Interviewer: The target is an HTH hxlR-type domain-containing protein from Actinomycetota, and the binder is an 85-residue minibinder.

Target sequence: MAVLGEPWTALILRDLFIGVTRFDALNAHLGVSRKVLTLRLSRLLDDEIVVKRAYAHRPERFDYILTAKGWQLCDILLAISAWGDQWTTSDAGPPALLHHRRCNHLTTAEIRCSHCGEPLHAADTEVTPLR

Starting design: SLMGDLDEIEKQAKALQKKVAKAKPKEYKQVLKEAVKIMNQIEAVYEKIKKEKNKKERARAKAKLFMILIVMYFLKLEIQALLRQ

How does this design sit on the target?

Designer: It docks through its second and third helices. The second lies against the target's Glu6, Pro7 and Trp8 loop and forms a salt bridge with target Arg40. The third reaches the target's helical Leu11, Arg14 and Ile80, and its loop residue Pro95. All structures and binding effects here are computed, not measured, and reflect a prediction model's assessment of the interface.

Interviewer: Each variant is compared with the incumbent, the best design so far. What does Tyr46Trp do in the binder's second helix?

Designer: Predicted affinity holds steady, so tyrosine stays. Tryptophan still rests against target Glu6 and Pro7 but loses the hydrogen bond to Glu6, suggesting that ring packing is enough here.

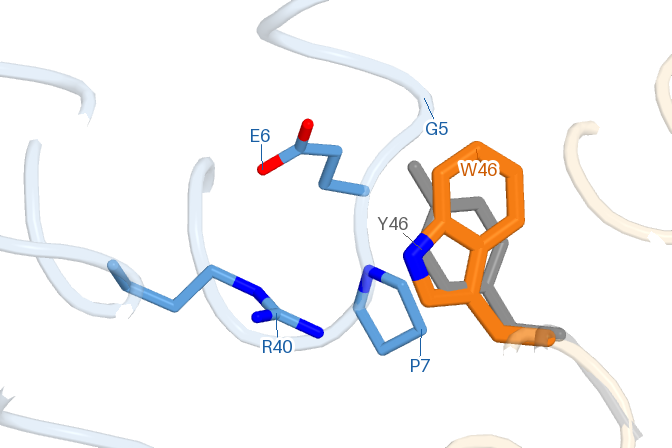
Tyr46Trp beside target Glu6 and Pro7, with the old side chain gray, the new one orange and target residues blue. These views use one predicted model apiece and draw its polar contacts as dashes; some don't hold up in repeat predictions, and the text doesn't count them.

Interviewer: And Leu32Phe, in the same helix?

Designer: Predicted affinity rises, and this variant becomes the incumbent. Leucine has no consistent contact with the target, whereas phenylalanine meets its Leu30 and Gly31, where a helix gives way to a loop. The larger, flat side chain probably reaches a nonpolar surface that leucine cannot cover.

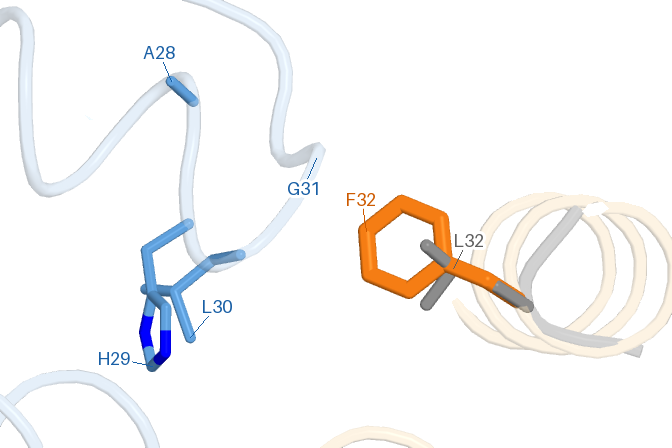
Leu32Phe near target His29, Leu30 and Gly31.

Interviewer: What about Lys76Tyr, in the third helix?

Designer: It raises predicted affinity and is carried forward. Like lysine, tyrosine touches target Leu11 and hydrogen-bonds to the Leu30 backbone, but it adds packing against target Trp8 and Leu30. Binder Gln80 also gains a hydrogen bond to target His29. An aromatic ring likely suits this hydrophobic patch better than a flexible, charged chain.

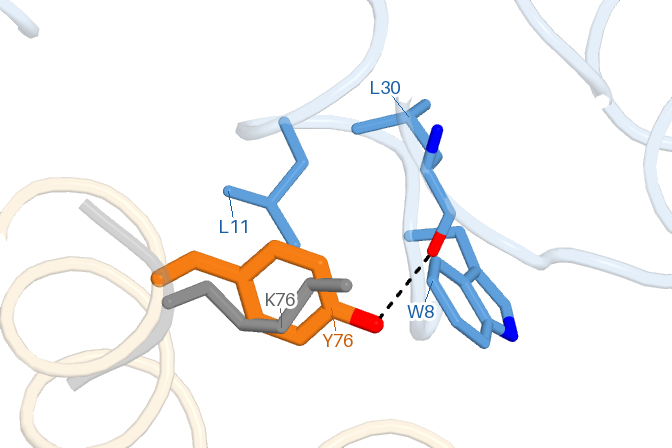
Lys76Tyr with target Trp8, Leu11 and Leu30.

Interviewer: How does Leu69Pro fare, earlier in that helix?

Designer: Predicted affinity falls, so leucine remains. Its packing against target Gly5 and Pro7 disappears. Elsewhere, binder Met39 loses target Pro7 and binder Phe74 loses target Ser81, although binder Tyr73 gains target Ile80. Proline lacks the backbone hydrogen that helical bonding needs, so it may distort the helix as well as remove contacts.

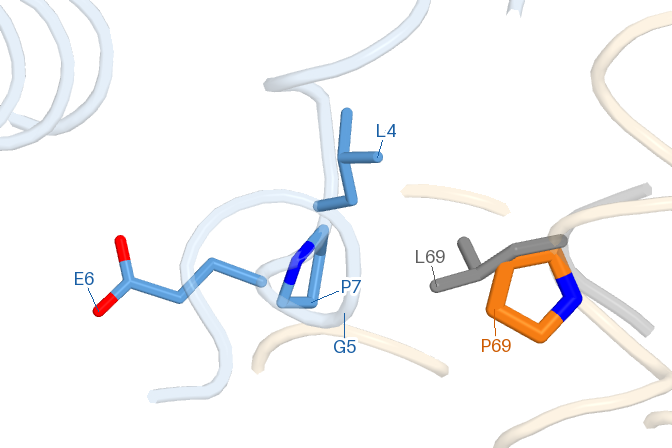
Leu69Pro beside target Gly5 and Pro7.

Interviewer: What happens with Phe32Leu, restoring the starting residue?

Designer: The reversal lowers predicted affinity, and phenylalanine is kept. Contact with target Leu30 vanishes, and a new contact between binder Phe66 and target Leu4 apparently does not compensate. This supports the idea that the ring's reach matters.

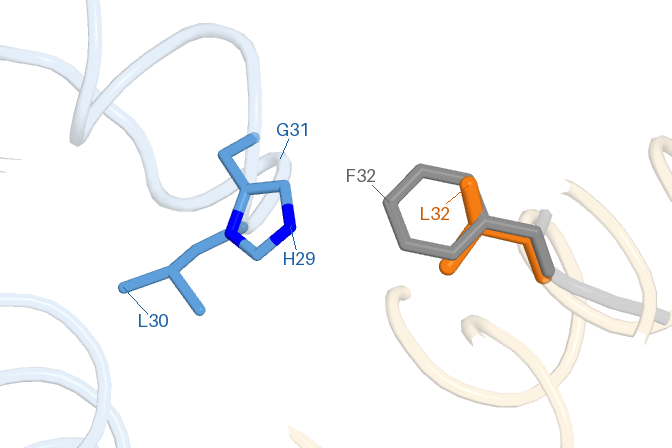
Phe32Leu near target Leu30 and Gly31.

Interviewer: And Leu65Gln, in the third helix?

Designer: There is no clear change in predicted affinity, so the incumbent stands. Leucine only grazes target Gly5, while glutamine hydrogen-bonds to its backbone. That bond may simply replace one with water, for little net benefit.

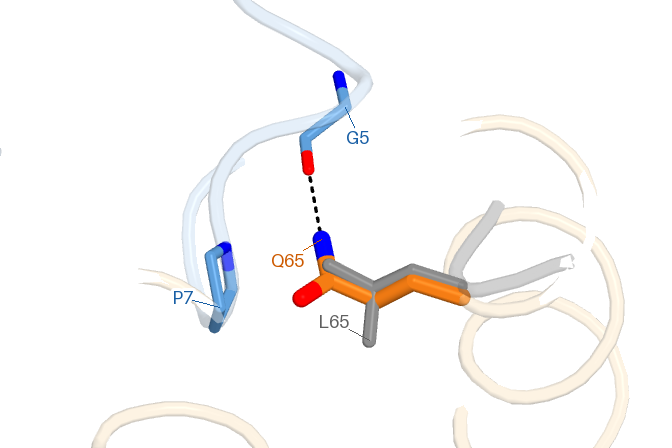
Leu65Gln with target Gly5 and Pro7.

Interviewer: Farther along that helix, what does Glu78Gln do?

Designer: It leaves predicted affinity about level and is not adopted. Glutamate brushes target Ser90, Gly93 and Pro95, while glutamine settles against Pro95. The negative charge appears to contribute little.

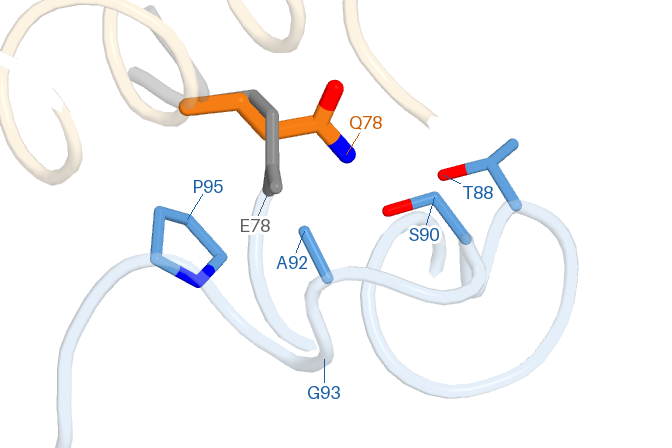
Glu78Gln beside target Ser90, Gly93 and Pro95.

Interviewer: And Glu78Asp, which keeps the charge on a shorter chain?

Designer: Predicted affinity hardly moves, and glutamate stays. Of its faint contacts, aspartate retains only the one with target Pro95, so there seems to be little to lose by shortening it.

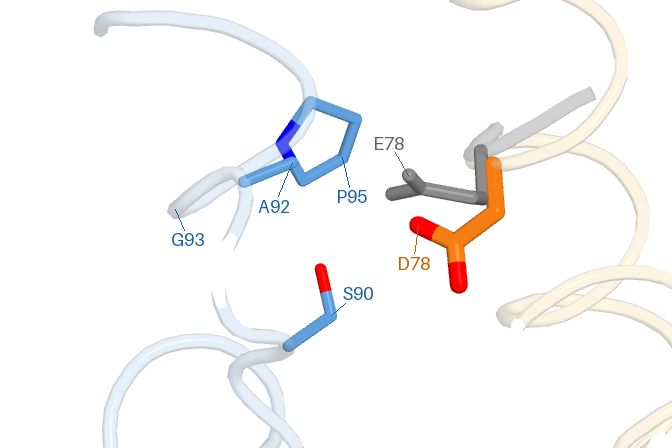
Glu78Asp near target Ser90, Gly93 and Pro95.

Interviewer: What about a ring there, with Glu78Tyr?

Designer: Again predicted affinity is similar, and the incumbent remains. Tyrosine lies against target Pro95 and hydrogen-bonds to Ser90, while binder Tyr73 picks up target Ile80. The contacts do not explain why these additions bring no benefit.

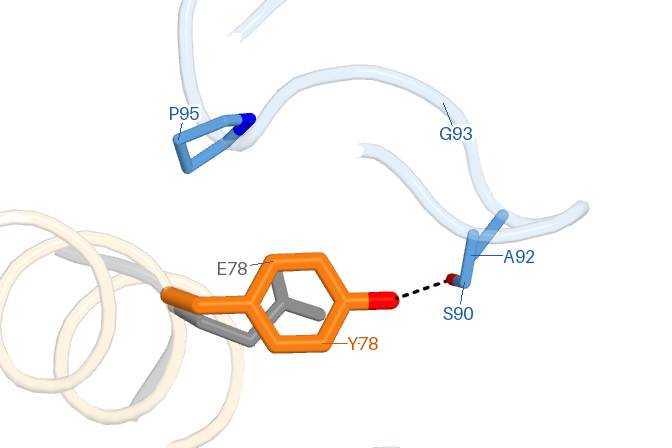
Glu78Tyr with target Ser90 and Pro95.

Interviewer: Back in the second helix, how does Glu43Asn compare?

Designer: It roughly ties in predicted affinity and is set aside. Glutamate touches the target's Val36 and forms the salt bridge with its Arg40. Asparagine instead touches target Pro7 and hydrogen-bonds to Arg40, so a neutral partner may suffice. Meanwhile, binder Tyr73 gains target Ile80, and binder Gln80 loses its bond to target His29.

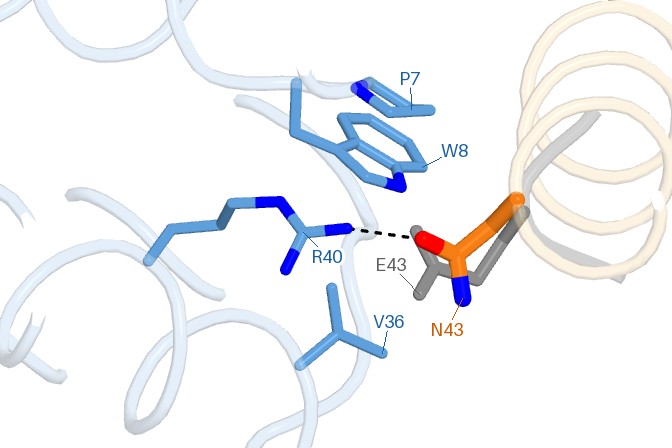
Glu43Asn among target Pro7, Val36 and Arg40.

Interviewer: What does removing a hydroxyl with Tyr76Phe do?

Designer: Predicted affinity is essentially unchanged, so tyrosine stays. Phenylalanine keeps target Trp8 and Leu11 but gives up both packing and hydrogen bonding with Leu30. Binder Gln80's bond to target His29 also goes. The ring against Trp8 and Leu11 therefore looks like the main advantage over lysine.

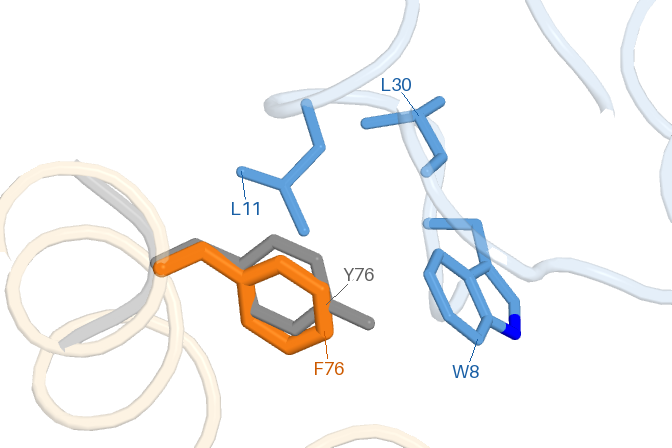
Tyr76Phe with target Trp8, Leu11 and Leu30.

Interviewer: And adding a hydroxyl nearby, with Phe74Tyr?

Designer: Predicted affinity rises, making this the incumbent. The ring keeps target Ser81 and Gly84 but trades Ile80 and Trp83 for Asp85, Thr88 and Pro95. It also hydrogen-bonds to the target's Gly84 and Asp85 backbones and its Asp85 and Thr89 side chains. The hydroxyl probably anchors the ring at this polar helix end. Binder Ile70 and Tyr73 now meet target Ile80, and binder Phe66 meets target Leu4, which may also help.

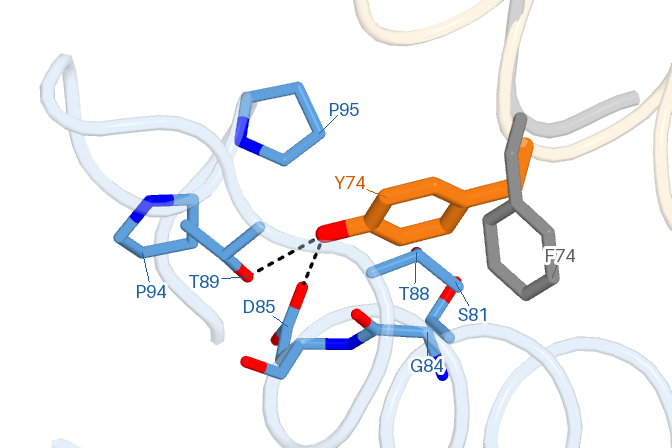
Phe74Tyr beside target Gly84, Asp85, Thr88 and Thr89.

Interviewer: What about its neighbor, with Tyr73Phe?

Designer: That replacement leaves predicted affinity about where it is, and is not kept. Either ring contacts the target's Ala10, Leu11, Arg14, Leu77 and Ile80, though binder Ile70 loses its contact with Ile80. This hydroxyl appears dispensable.

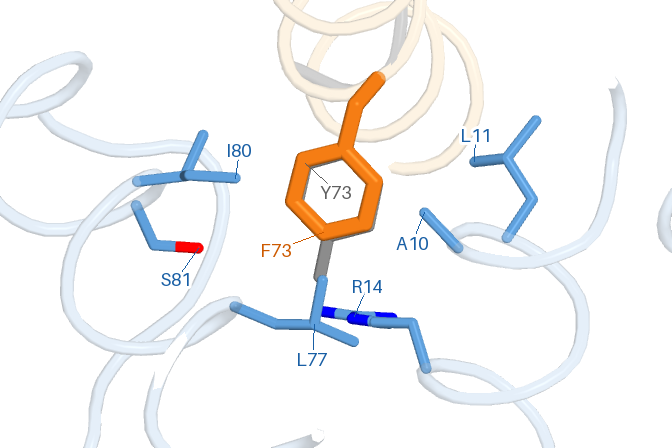
Tyr73Phe among target Ala10, Leu11, Arg14, Leu77 and Ile80.

Interviewer: How about Gln80Met, late in the binder's third helix?

Designer: Predicted affinity stays level, and glutamine remains. Methionine still leans on target His29 but lacks the hydrogen bond to its backbone. Either that bond adds little or methionine's packing makes up for it.

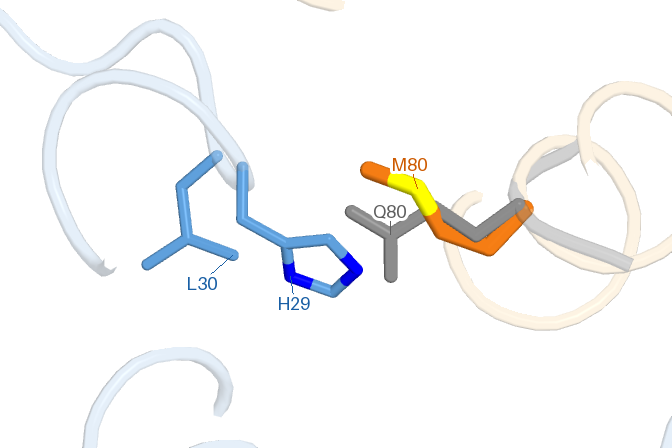
Gln80Met near target His29 and Leu30.

Interviewer: What does Glu43Gln do?

Designer: It makes no appreciable difference to predicted affinity, so the incumbent stands. Packing against the target's Val36 persists, and the salt bridge to its Arg40 becomes a hydrogen bond. As with asparagine, polarity without charge seems adequate.

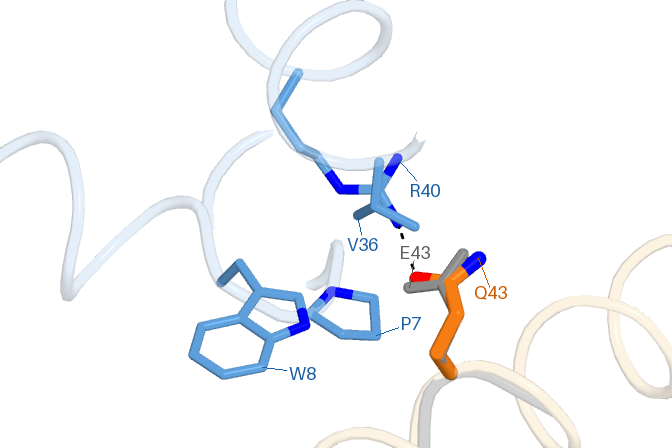
Glu43Gln with target Val36 and Arg40.

Interviewer: And Phe66Ile, in the third helix?

Designer: The two are comparable in predicted affinity, and phenylalanine stays. Its ring touches target Met1 and Leu4, whereas isoleucine only skims Gly5. Those contacts near the target's chain end may be too mobile to matter much.

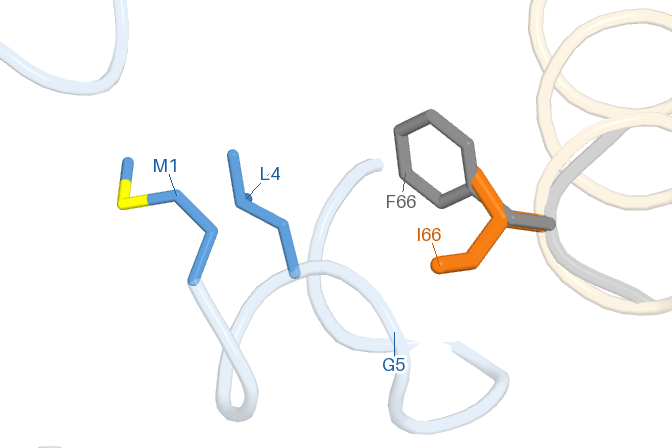
Phe66Ile beside target Met1, Leu4 and Gly5.

Interviewer: What happens when Ile42Gly removes a side chain from the second helix?

Designer: Predicted affinity scarcely shifts, and isoleucine is retained. Its packing against target Pro7 dwindles to a slight touch. Other binder residues cover that proline in the incumbent, which may explain the tolerance.

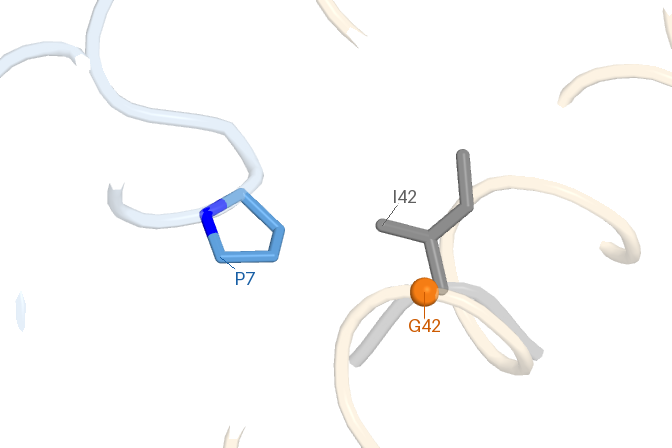
Ile42Gly next to target Pro7.

Interviewer: How does Tyr76Phe fare now that the binder carries Tyr74?

Designer: Once more predicted affinity holds, and the incumbent is unchanged. The ring keeps target Trp8 and Leu11 and loses Leu30. Binder Gln80 loses its bond to the target's His29 backbone, while binder Val36 gains target Trp8. The hydroxyl seems optional in this setting too.

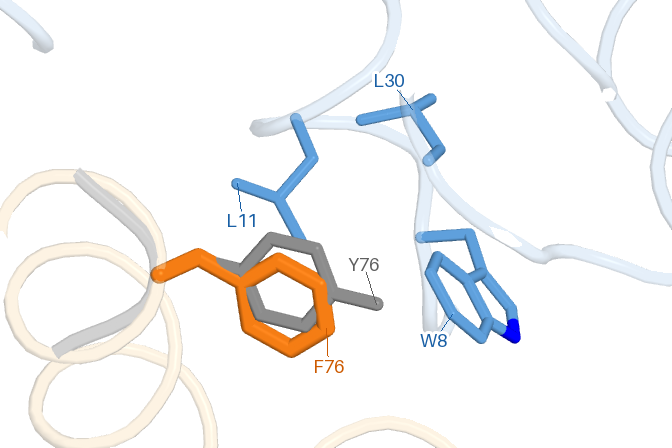
Tyr76Phe beside target Trp8, Leu11 and Leu30.

Interviewer: Which design is best overall?

Designer: The one combining Leu32Phe, Lys76Tyr and Phe74Tyr. Its predicted affinity is far above the starting design's, and its interface is modelled with confidence.

Final design: SLMGDLDEIEKQAKALQKKVAKAKPKEYKQVFKEAVKIMNQIEAVYEKIKKEKNKKERARAKAKLFMILIVMYYLYLEIQALLRQ

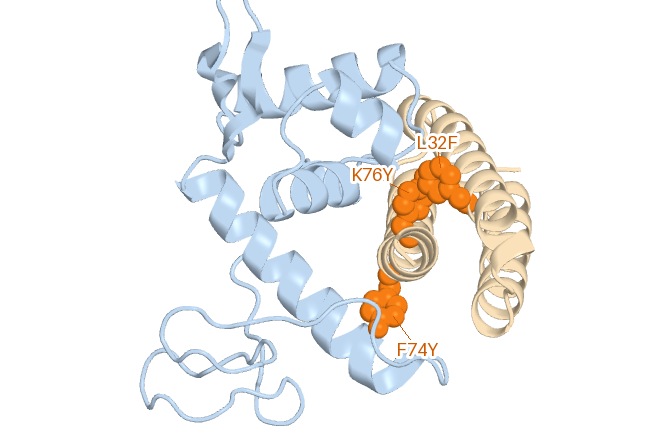
The whole final complex, with the target pale blue, the binder pale orange and side chains that differ from the start as orange spheres.

Interviewer: So what does this target want from a binder?

Designer: The predictions favor aromatic rings at binder positions 32 and 76, covering the target's Trp8, Leu11 and Leu30 patch. Phenylalanine beats leucine at 32, and tyrosine or phenylalanine serves at 76. At binder position 74 they favor tyrosine, which finds hydrogen-bond partners around target Asp85 and Thr89. Binder Leu69 lies against target Gly5 and Pro7, while position 73 accepts either ring and position 43 accepts glutamate or a neutral amide facing target Arg40.

They disfavor proline at binder position 69 and lysine at 76. Binder positions 42, 46, 65, 66, 78 and 80 tolerate the individual replacements described, and an extra hydrogen bond at 65 or 78 brings no predicted gain. The favored binder keeps its third helix intact, covers the hydrophobic patch with rings and places a hydroxyl where the target's polar groups can surround it.